Designing a nanobody against a bacterial glutaredoxin domain

A surface that mixes aromatic and aliphatic side chains with charged ones poses a double problem: a binder must cover the nonpolar groups without stranding their polar neighbours away from water. The target here, a bacterial glutaredoxin domain-containing protein, offered such a surface to a nanobody (VHH). All structures and binding effects below were computed, not measured.

Target sequence: MAAKVEIYGTSFCRHCLAARQLLDARQIDYTEYLIDLMPLERAEMLRRCGRKKVPQILINNLAIGGDEDLMALDATGELDRLLSQS

Starting nanobody sequence: QVQLVESGGGSVQAGGSLRLSCAASGTTSLIYIMGWFRQAPGKEREGVAALFVKSGKTYYADSVKGRFTVSLDNAKNTVYLQMNSLKPEDTALYYCAALVDLGPDSPNGGGEVYWGQGTQVTVSA

Predicted starting complex, target first:
């Protein structure tokens, strides 16, 4: 089964682009919520992630942080481990 | 560099329709997202619609969902906003925007946003 990957982001955010690019390069499917266009999702992001700034990434409902956190997980090999625990 | 030129704004009565166009020129092959924003007097600029160029995925603000459609003509590097069932609350200056993908190895860390100068939409009651 594939891991459930979700991003909260905005349309025109450089850090959100960085997260999308990493996931796309790894061919990881994800669902994205654009909180600048979907204001109810802004509140849901705060509830699920405890943060107001985008991006916020969840893997199997675990909030792992933003694009820099995703890059760190990828660099250490931990991202592959998290994705395999689905 | 990317230049964005909007057109198609104007005045219309409530219930009417308008189609905005945004033509992109320059290094358009690097555009990752194109979209529309609007700003009414005394309010902050808000997102209206966005289109991801590679996937074709589209996103809409809840206030316009079902009434507005964003689309892309790749051959012309032009994004459109079809606005139907217009309401007085849609009155605003509408801006086209493009997020240009400079790549992960870019010295600027990925991307740059370019804005058009805006086109006015006025909806009378």
């Amino acid at each position: 089964m594939a891991a459930k990957v979700e991003i909260y982001g905005t349309s025109f955010c450089r850090h959100c682009l960085a997260a999308r690019q990493l996931l796309d390069a790894r061919q990881i499917d994800y669902t994205e919520y654009l909180i600048d266009l979907m204001p109810l999702e802004r509140a849901e992001m705060l509830r699920r992630c405890g943060r107001k700034k985008v991006p916020q990434i969840l893997i199997n409902n675990l909030a792992i942080g933003g694009d820099e956190d995703l890059m760190a997980l990828d660099a250490t090999g931990e991202l592959d481990r998290l994705l395999s625990q689905s | 560099q990317v230049q964005l030129v909007e057109s198609g704004g104007g005045s219309v009565q409530a219930g009417g329709s308008l189609r905005l166009s945004c033509a992109a020129s320059g290094t358009t092959s690097l555009i990752y997202i194109m979209g529309w924003f609007r700003q009414a007097p005394g309010k902050e600029r808000e997102g209206v619609a966005a289109l991801f160029v590679k996937s074709g995925k589209t996103y809409y603000a809840d206030s316009v969902k079902g009434r507005f459609t964003v689309s892309l003509d790749n051959a012309k590097n032009t994004v459109y906003l079809q606005m139907n069932s217009l309401k007085p609350e849609d009155t605003a200056l509408y801006y086209c925007a493009a997020l240009v993908d400079l790549g992960p190895d870019s010295p600027n860390g990925g991307g740059e946003v370019y804005w058009g100068q805006g086109t006015q939409v006025t909806v009378s009651a």

Residues are numbered sequentially along each chain, not by an antibody scheme. On the target, the site comprised a loop bearing S11 and F12, a helix bearing R14, L17, R20 and Q21, and a strand bearing E32 and L34. Each round applied substitutions to the incumbent, the best design so far.

Round 1. L99Y was compared with the starting design, and the predicted advantage in binding went to the incumbent. Binder L99, in CDR3, had packed against target F12 and L17. With tyrosine there, no reliable pose emerged. A larger, rigid ring ending in a hydroxyl may have been a poor fit between these nonpolar side chains.

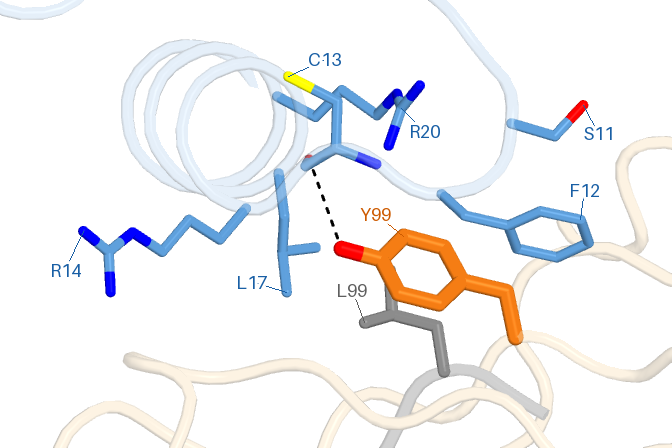
L99Y near target F12, R14, L17 and R20, with the old side chain gray, the new one orange and target residues blue. Dashes in these pictures mark polar contacts in a single prediction; the text counts only contacts that most of the models share.

Round 2. D101N gave parity in predicted affinity and was not adopted. The binder's CDR3 aspartate had formed a hydrogen bond with target Q21, whereas asparagine only grazed L17 and Q21. Neither that bond nor the negative charge appeared to be essential.

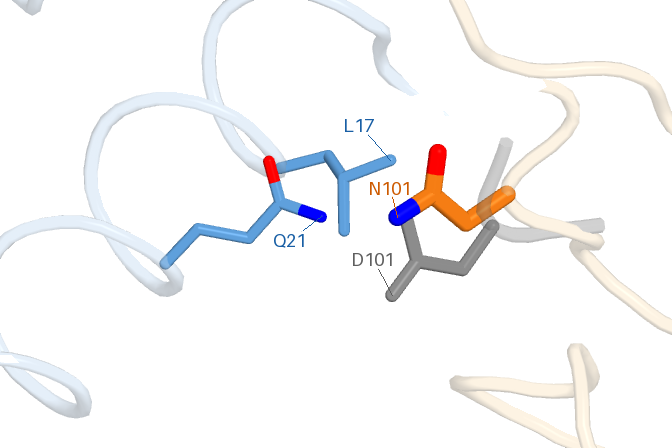
D101N beside target L17 and Q21.

Round 3. G103L with G111E seemed, in the model, to hurt binding. Both CDR3 glycines had lain at the margin of the target helix, G103 by its Q21 and G111 by its R14 and L17. The variant could not be placed with confidence. Added bulk or lost backbone freedom might have been responsible, but the effects of the two substitutions could not be separated.

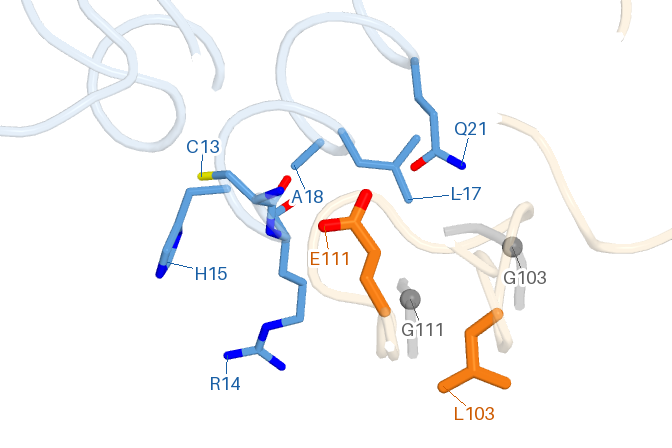
G103L and G111E laid onto the earlier design's pose, near target R14, L17 and Q21.

Round 4. According to the prediction, A50G with N108D made the binder worse at holding the target. Binder A50, in CDR2, had brushed target S11 and L37, while the backbone of N108, in CDR3, had hydrogen-bonded to target R14. No dependable pose resulted. An acid near an arginine might look attractive, but this pair gave no sign of such a benefit.

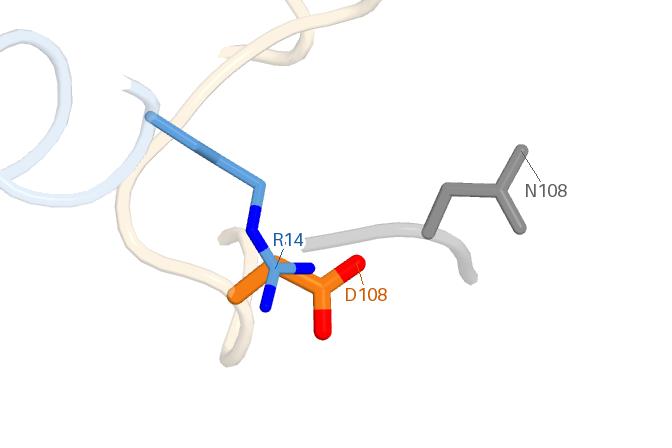
N108D laid onto the earlier design's pose, beside target R14.

Round 5. I33T produced essentially unaltered binding in the prediction, and the incumbent stayed. At this CDR1 position, threonine packed against target F12 as isoleucine had. Both branch at the beta carbon, and the smaller, more polar residue apparently covered the ring well enough.

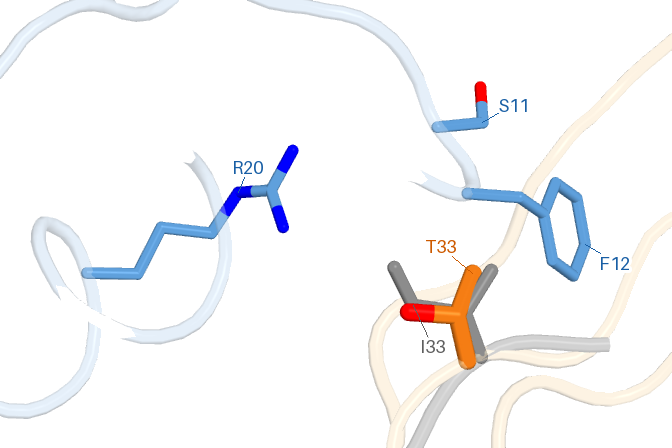
I33T beside target S11, F12 and R20.

Round 6. With I33R and N108T, predicted binding weakened. The binder's I33 had rested on target F12 and its N108 backbone had bonded to R14, but the variant's placement was too uncertain to assign new contacts. Arginine at position 33 would bring a positive charge near target R20, a plausible penalty, although N108T could also have contributed.

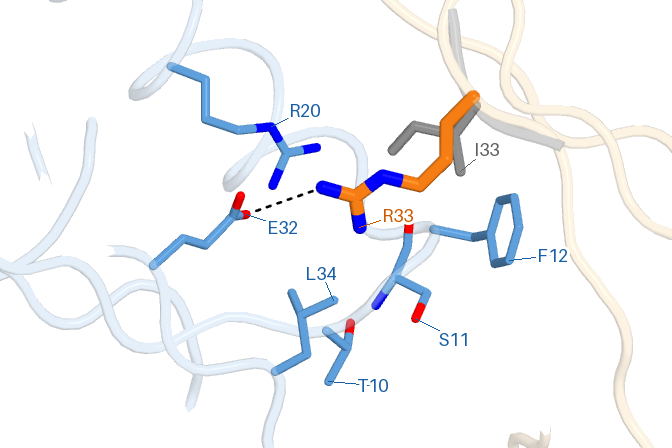
I33R near target S11, F12, R20, E32 and L34.

Round 7. Y59V lost to the incumbent on predicted binding. The binder's CDR2 tyrosine had lain against L34 on the target strand, and the valine variant yielded no trustworthy pose. Valine is hydrophobic but short, so the position probably needed the reach or broad face of the ring.

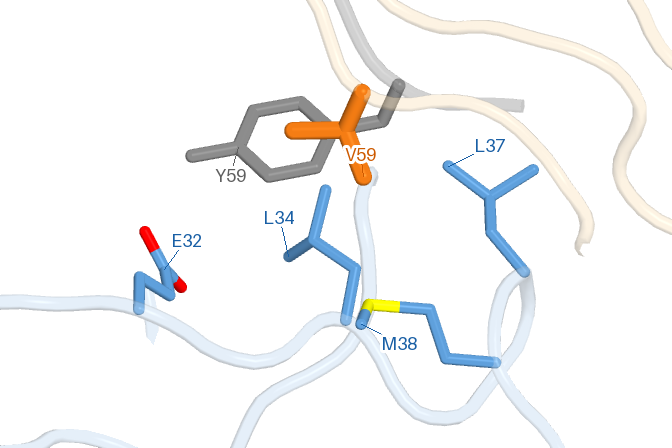
Y59V near target E32, L34, L37 and M38.

Round 8. I33H brought a loss in predicted affinity. The packing of binder I33 on target F12 gave way to a complex with no well-defined arrangement. Since threonine had been tolerated, polarity alone was an unlikely cause; the wide, rigid imidazole may have fitted badly between target F12 and R20.

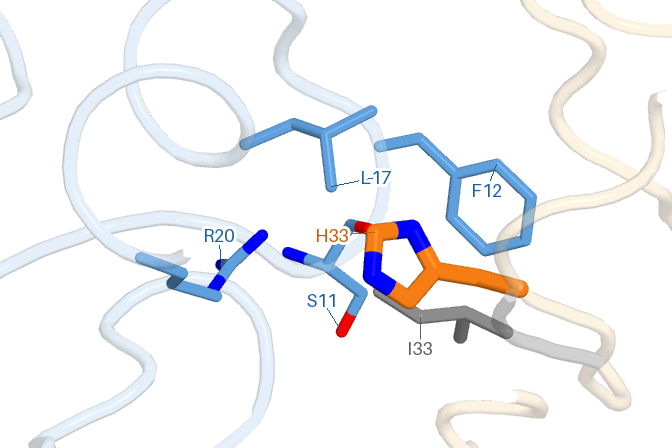
I33H among target S11, F12, L17 and R20.

Round 9. I33E with V113T seemed to help binding in the model, and the variant became the incumbent. Where isoleucine had simply packed on target F12, glutamate packed on S11 and F12, hydrogen-bonded to the F12 backbone and formed a salt bridge with R20. Its methylene groups could thus serve the ring while its carboxylate served the polar surroundings. In CDR3, threonine kept valine's contact with target F12, and elsewhere binder K57 gained a hydrogen bond to the backbone of target Y30. The new contacts pointed toward E33, but neither substitution was tested alone.

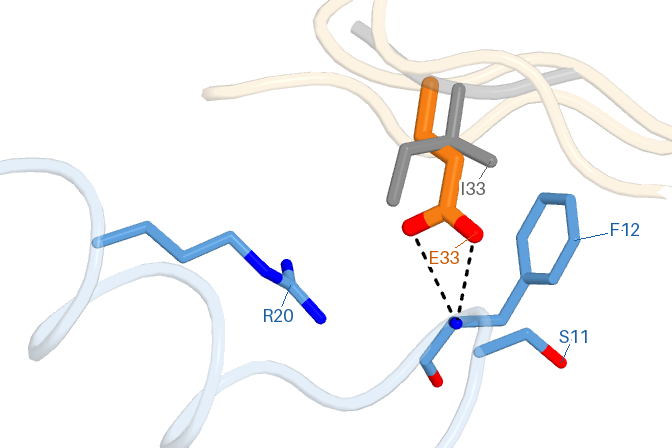
I33E beside target S11, F12 and R20.

Round 10. According to the prediction, F52M made the binder better at holding the target, and it was carried forward. The CDR2 phenylalanine had packed against target R20, E32 and L34; methionine retained R20 and L34 but no longer packed on E32. A flexible chain may have fitted this space more comfortably, or avoided crowding the target's carboxylate.

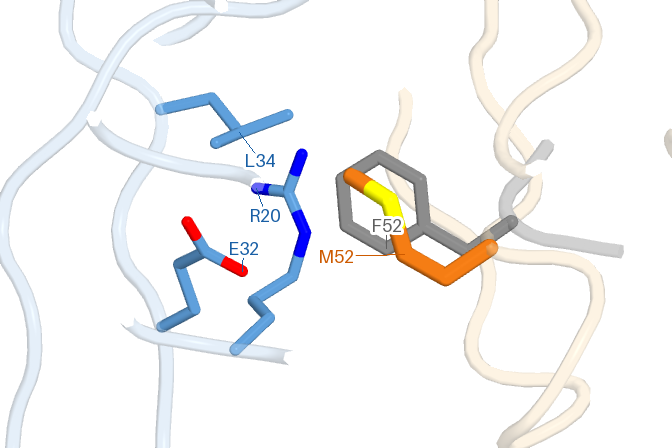
F52M beside target R20, E32 and L34.

Round 11. Y32M produced tighter predicted binding and joined the incumbent. In the starting design, this CDR1 tyrosine had also packed on target R20 and hydrogen-bonded to D24, but by now it packed only on L17. Methionine did the same. A pliable nonpolar chain may suit a leucine partner, although the contacts themselves did not explain the gain.

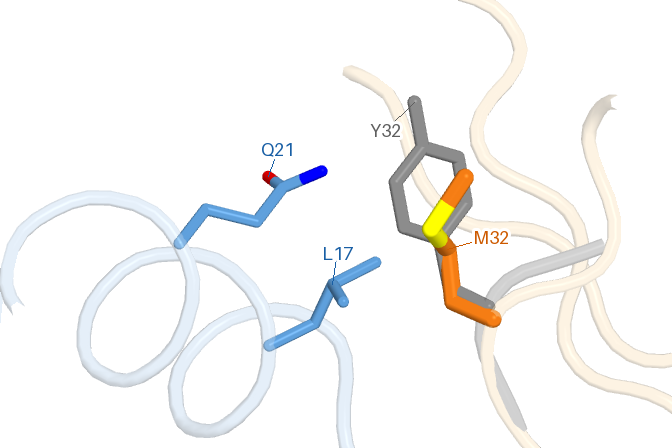
Y32M near target L17 and Q21.

Round 12. With T113F, predicted binding weakened sharply. Both threonine and phenylalanine at this CDR3 position packed on target F12, so the loss did not reflect a missing partner. Valine and threonine had each been accommodated, suggesting that the space favored a compact side chain and that another ring crowded it.

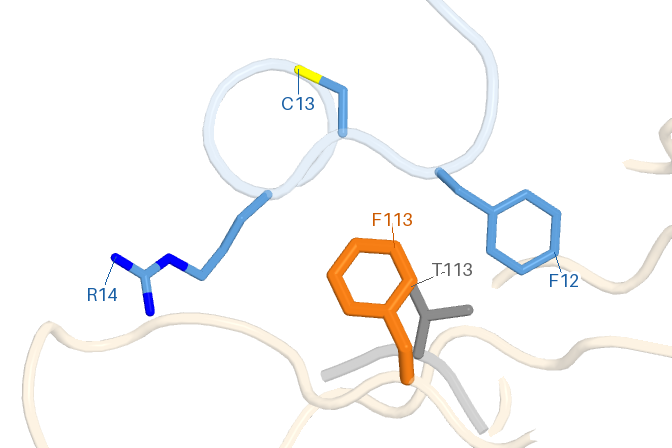
T113F beside target F12, C13 and R14.

Round 13. D101N with G111P held the predicted advantage over the incumbent and replaced it. Binder position 101 traded its hydrogen bond with target Q21 for packing on L17. Where G111 had only skimmed target R14, proline packed on R14 and L17 and accepted a backbone hydrogen bond from R14. Binder Y59 also gained contact with target M38. Proline may have stiffened CDR3 in a useful shape while adding nonpolar surface. D101N alone had been neutral in round 2, which hinted at a larger role for proline, but that test used a different background.

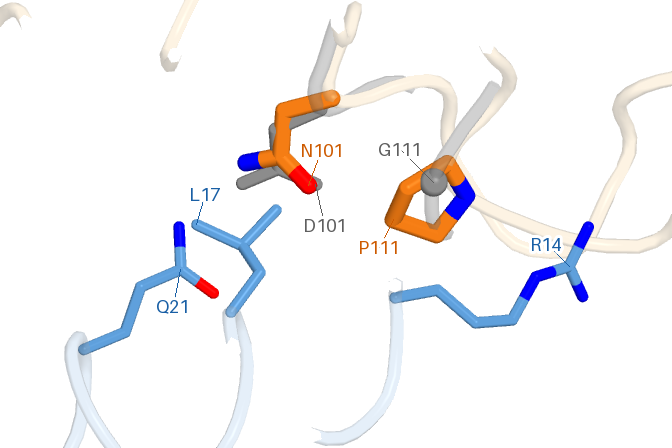
D101N and G111P beside target R14, L17 and Q21.

Round 14. M34V with N108K caused a large loss in predicted affinity. Binder position 34, in CDR1, made only slight contact with target F12 before and after. K108 lacked the backbone hydrogen bond that N108 had made to target R14. Binder P111 lost its bond to R14 too, and L99 and N101 no longer packed on target L17. Repulsion between lysine and arginine could have displaced CDR3, though M34V might also have disturbed the nanobody's core.

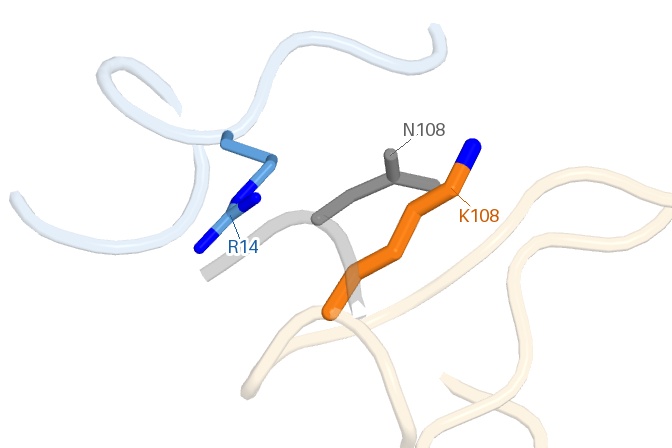
N108K beside target R14.

Round 15. G110D seemed to hurt binding severely in the model. Glycine and aspartate alike made only glancing contact with target R14, and no salt bridge appeared. Meanwhile, the backbones of binder N108 and P111 both lost their hydrogen bonds to R14. Glycine probably permitted a CDR3 turn that aspartate could not readily adopt.

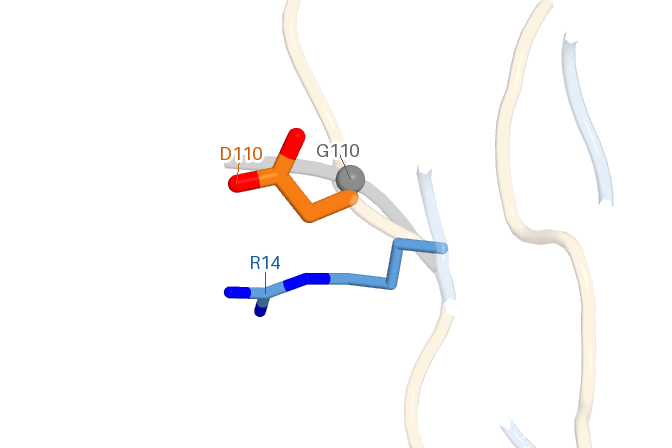
G110D beside target R14.

Round 16. According to the prediction, E33D with N108R made the binder far worse at holding the target. Aspartate, a methylene shorter than glutamate, kept the packing on target F12 and the salt bridge with R20, but lost the S11 contact and the hydrogen bond to the F12 backbone. Binder T113 now bonded to that backbone instead. R108 retained the backbone hydrogen bond to target R14 while bringing a like charge near it. Shortened reach, repulsion or both could have accounted for the loss.

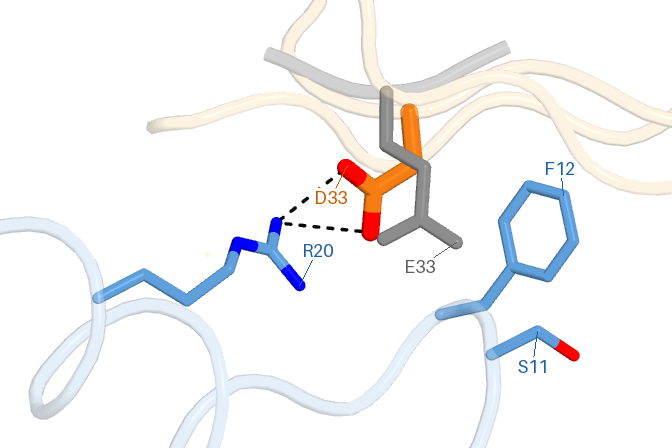
E33D beside target S11, F12 and R20.

The best design overall was the incumbent from round 13, carrying Y32M, I33E, F52M, D101N, G111P and V113T. Its modelled interface was confidently placed, and it was predicted to bind far better than the starting nanobody.

Final nanobody sequence: QVQLVESGGGSVQAGGSLRLSCAASGTTSLIMEMGWFRQAPGKEREGVAALMVKSGKTYYADSVKGRFTVSLDNAKNTVYLQMNSLKPEDTALYYCAALVNLGPDSPNGGPETYWGQGTQVTVSA

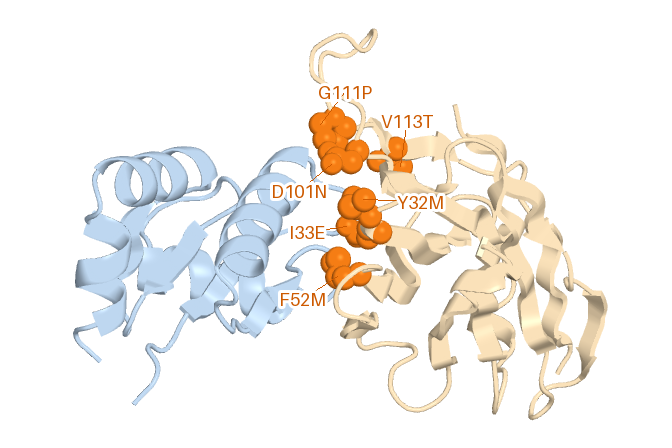
The final complex, with the target pale blue, the binder pale orange and side chains that differ from the start shown as orange spheres.

The predictions favored a binder that enclosed target F12 closely, using E33, framework F37, A97, L99 and T113. Leucine was preferred to tyrosine at binder position 99, and a compact residue to phenylalanine at 113. At position 33, the best designs carried glutamate, long enough to reach both the target's F12 backbone and R20. Variants with histidine, arginine or aspartate there fared worse, the latter two alongside other substitutions.

Along the target helix, the models favored nonpolar cover for L17 from binder M32, L99 and P111, with N101 alongside. Target R14 was best met by the binder's backbone at N108 and P111, with glycine kept at 110. No variant that placed an acid or a base at 108, or an acid at 110 or 111, was predicted to help. On the strand side, the preference was for flexible methionine at binder position 52 against target R20 and L34, and tyrosine at 59 across target E32, L34 and M38, with binder K57 reaching the backbone of target Y30. What the predictions chiefly advised against was extra rings around target F12, a shortened side chain at binder position 59, and disturbance of the CDR3 turn that held target R14.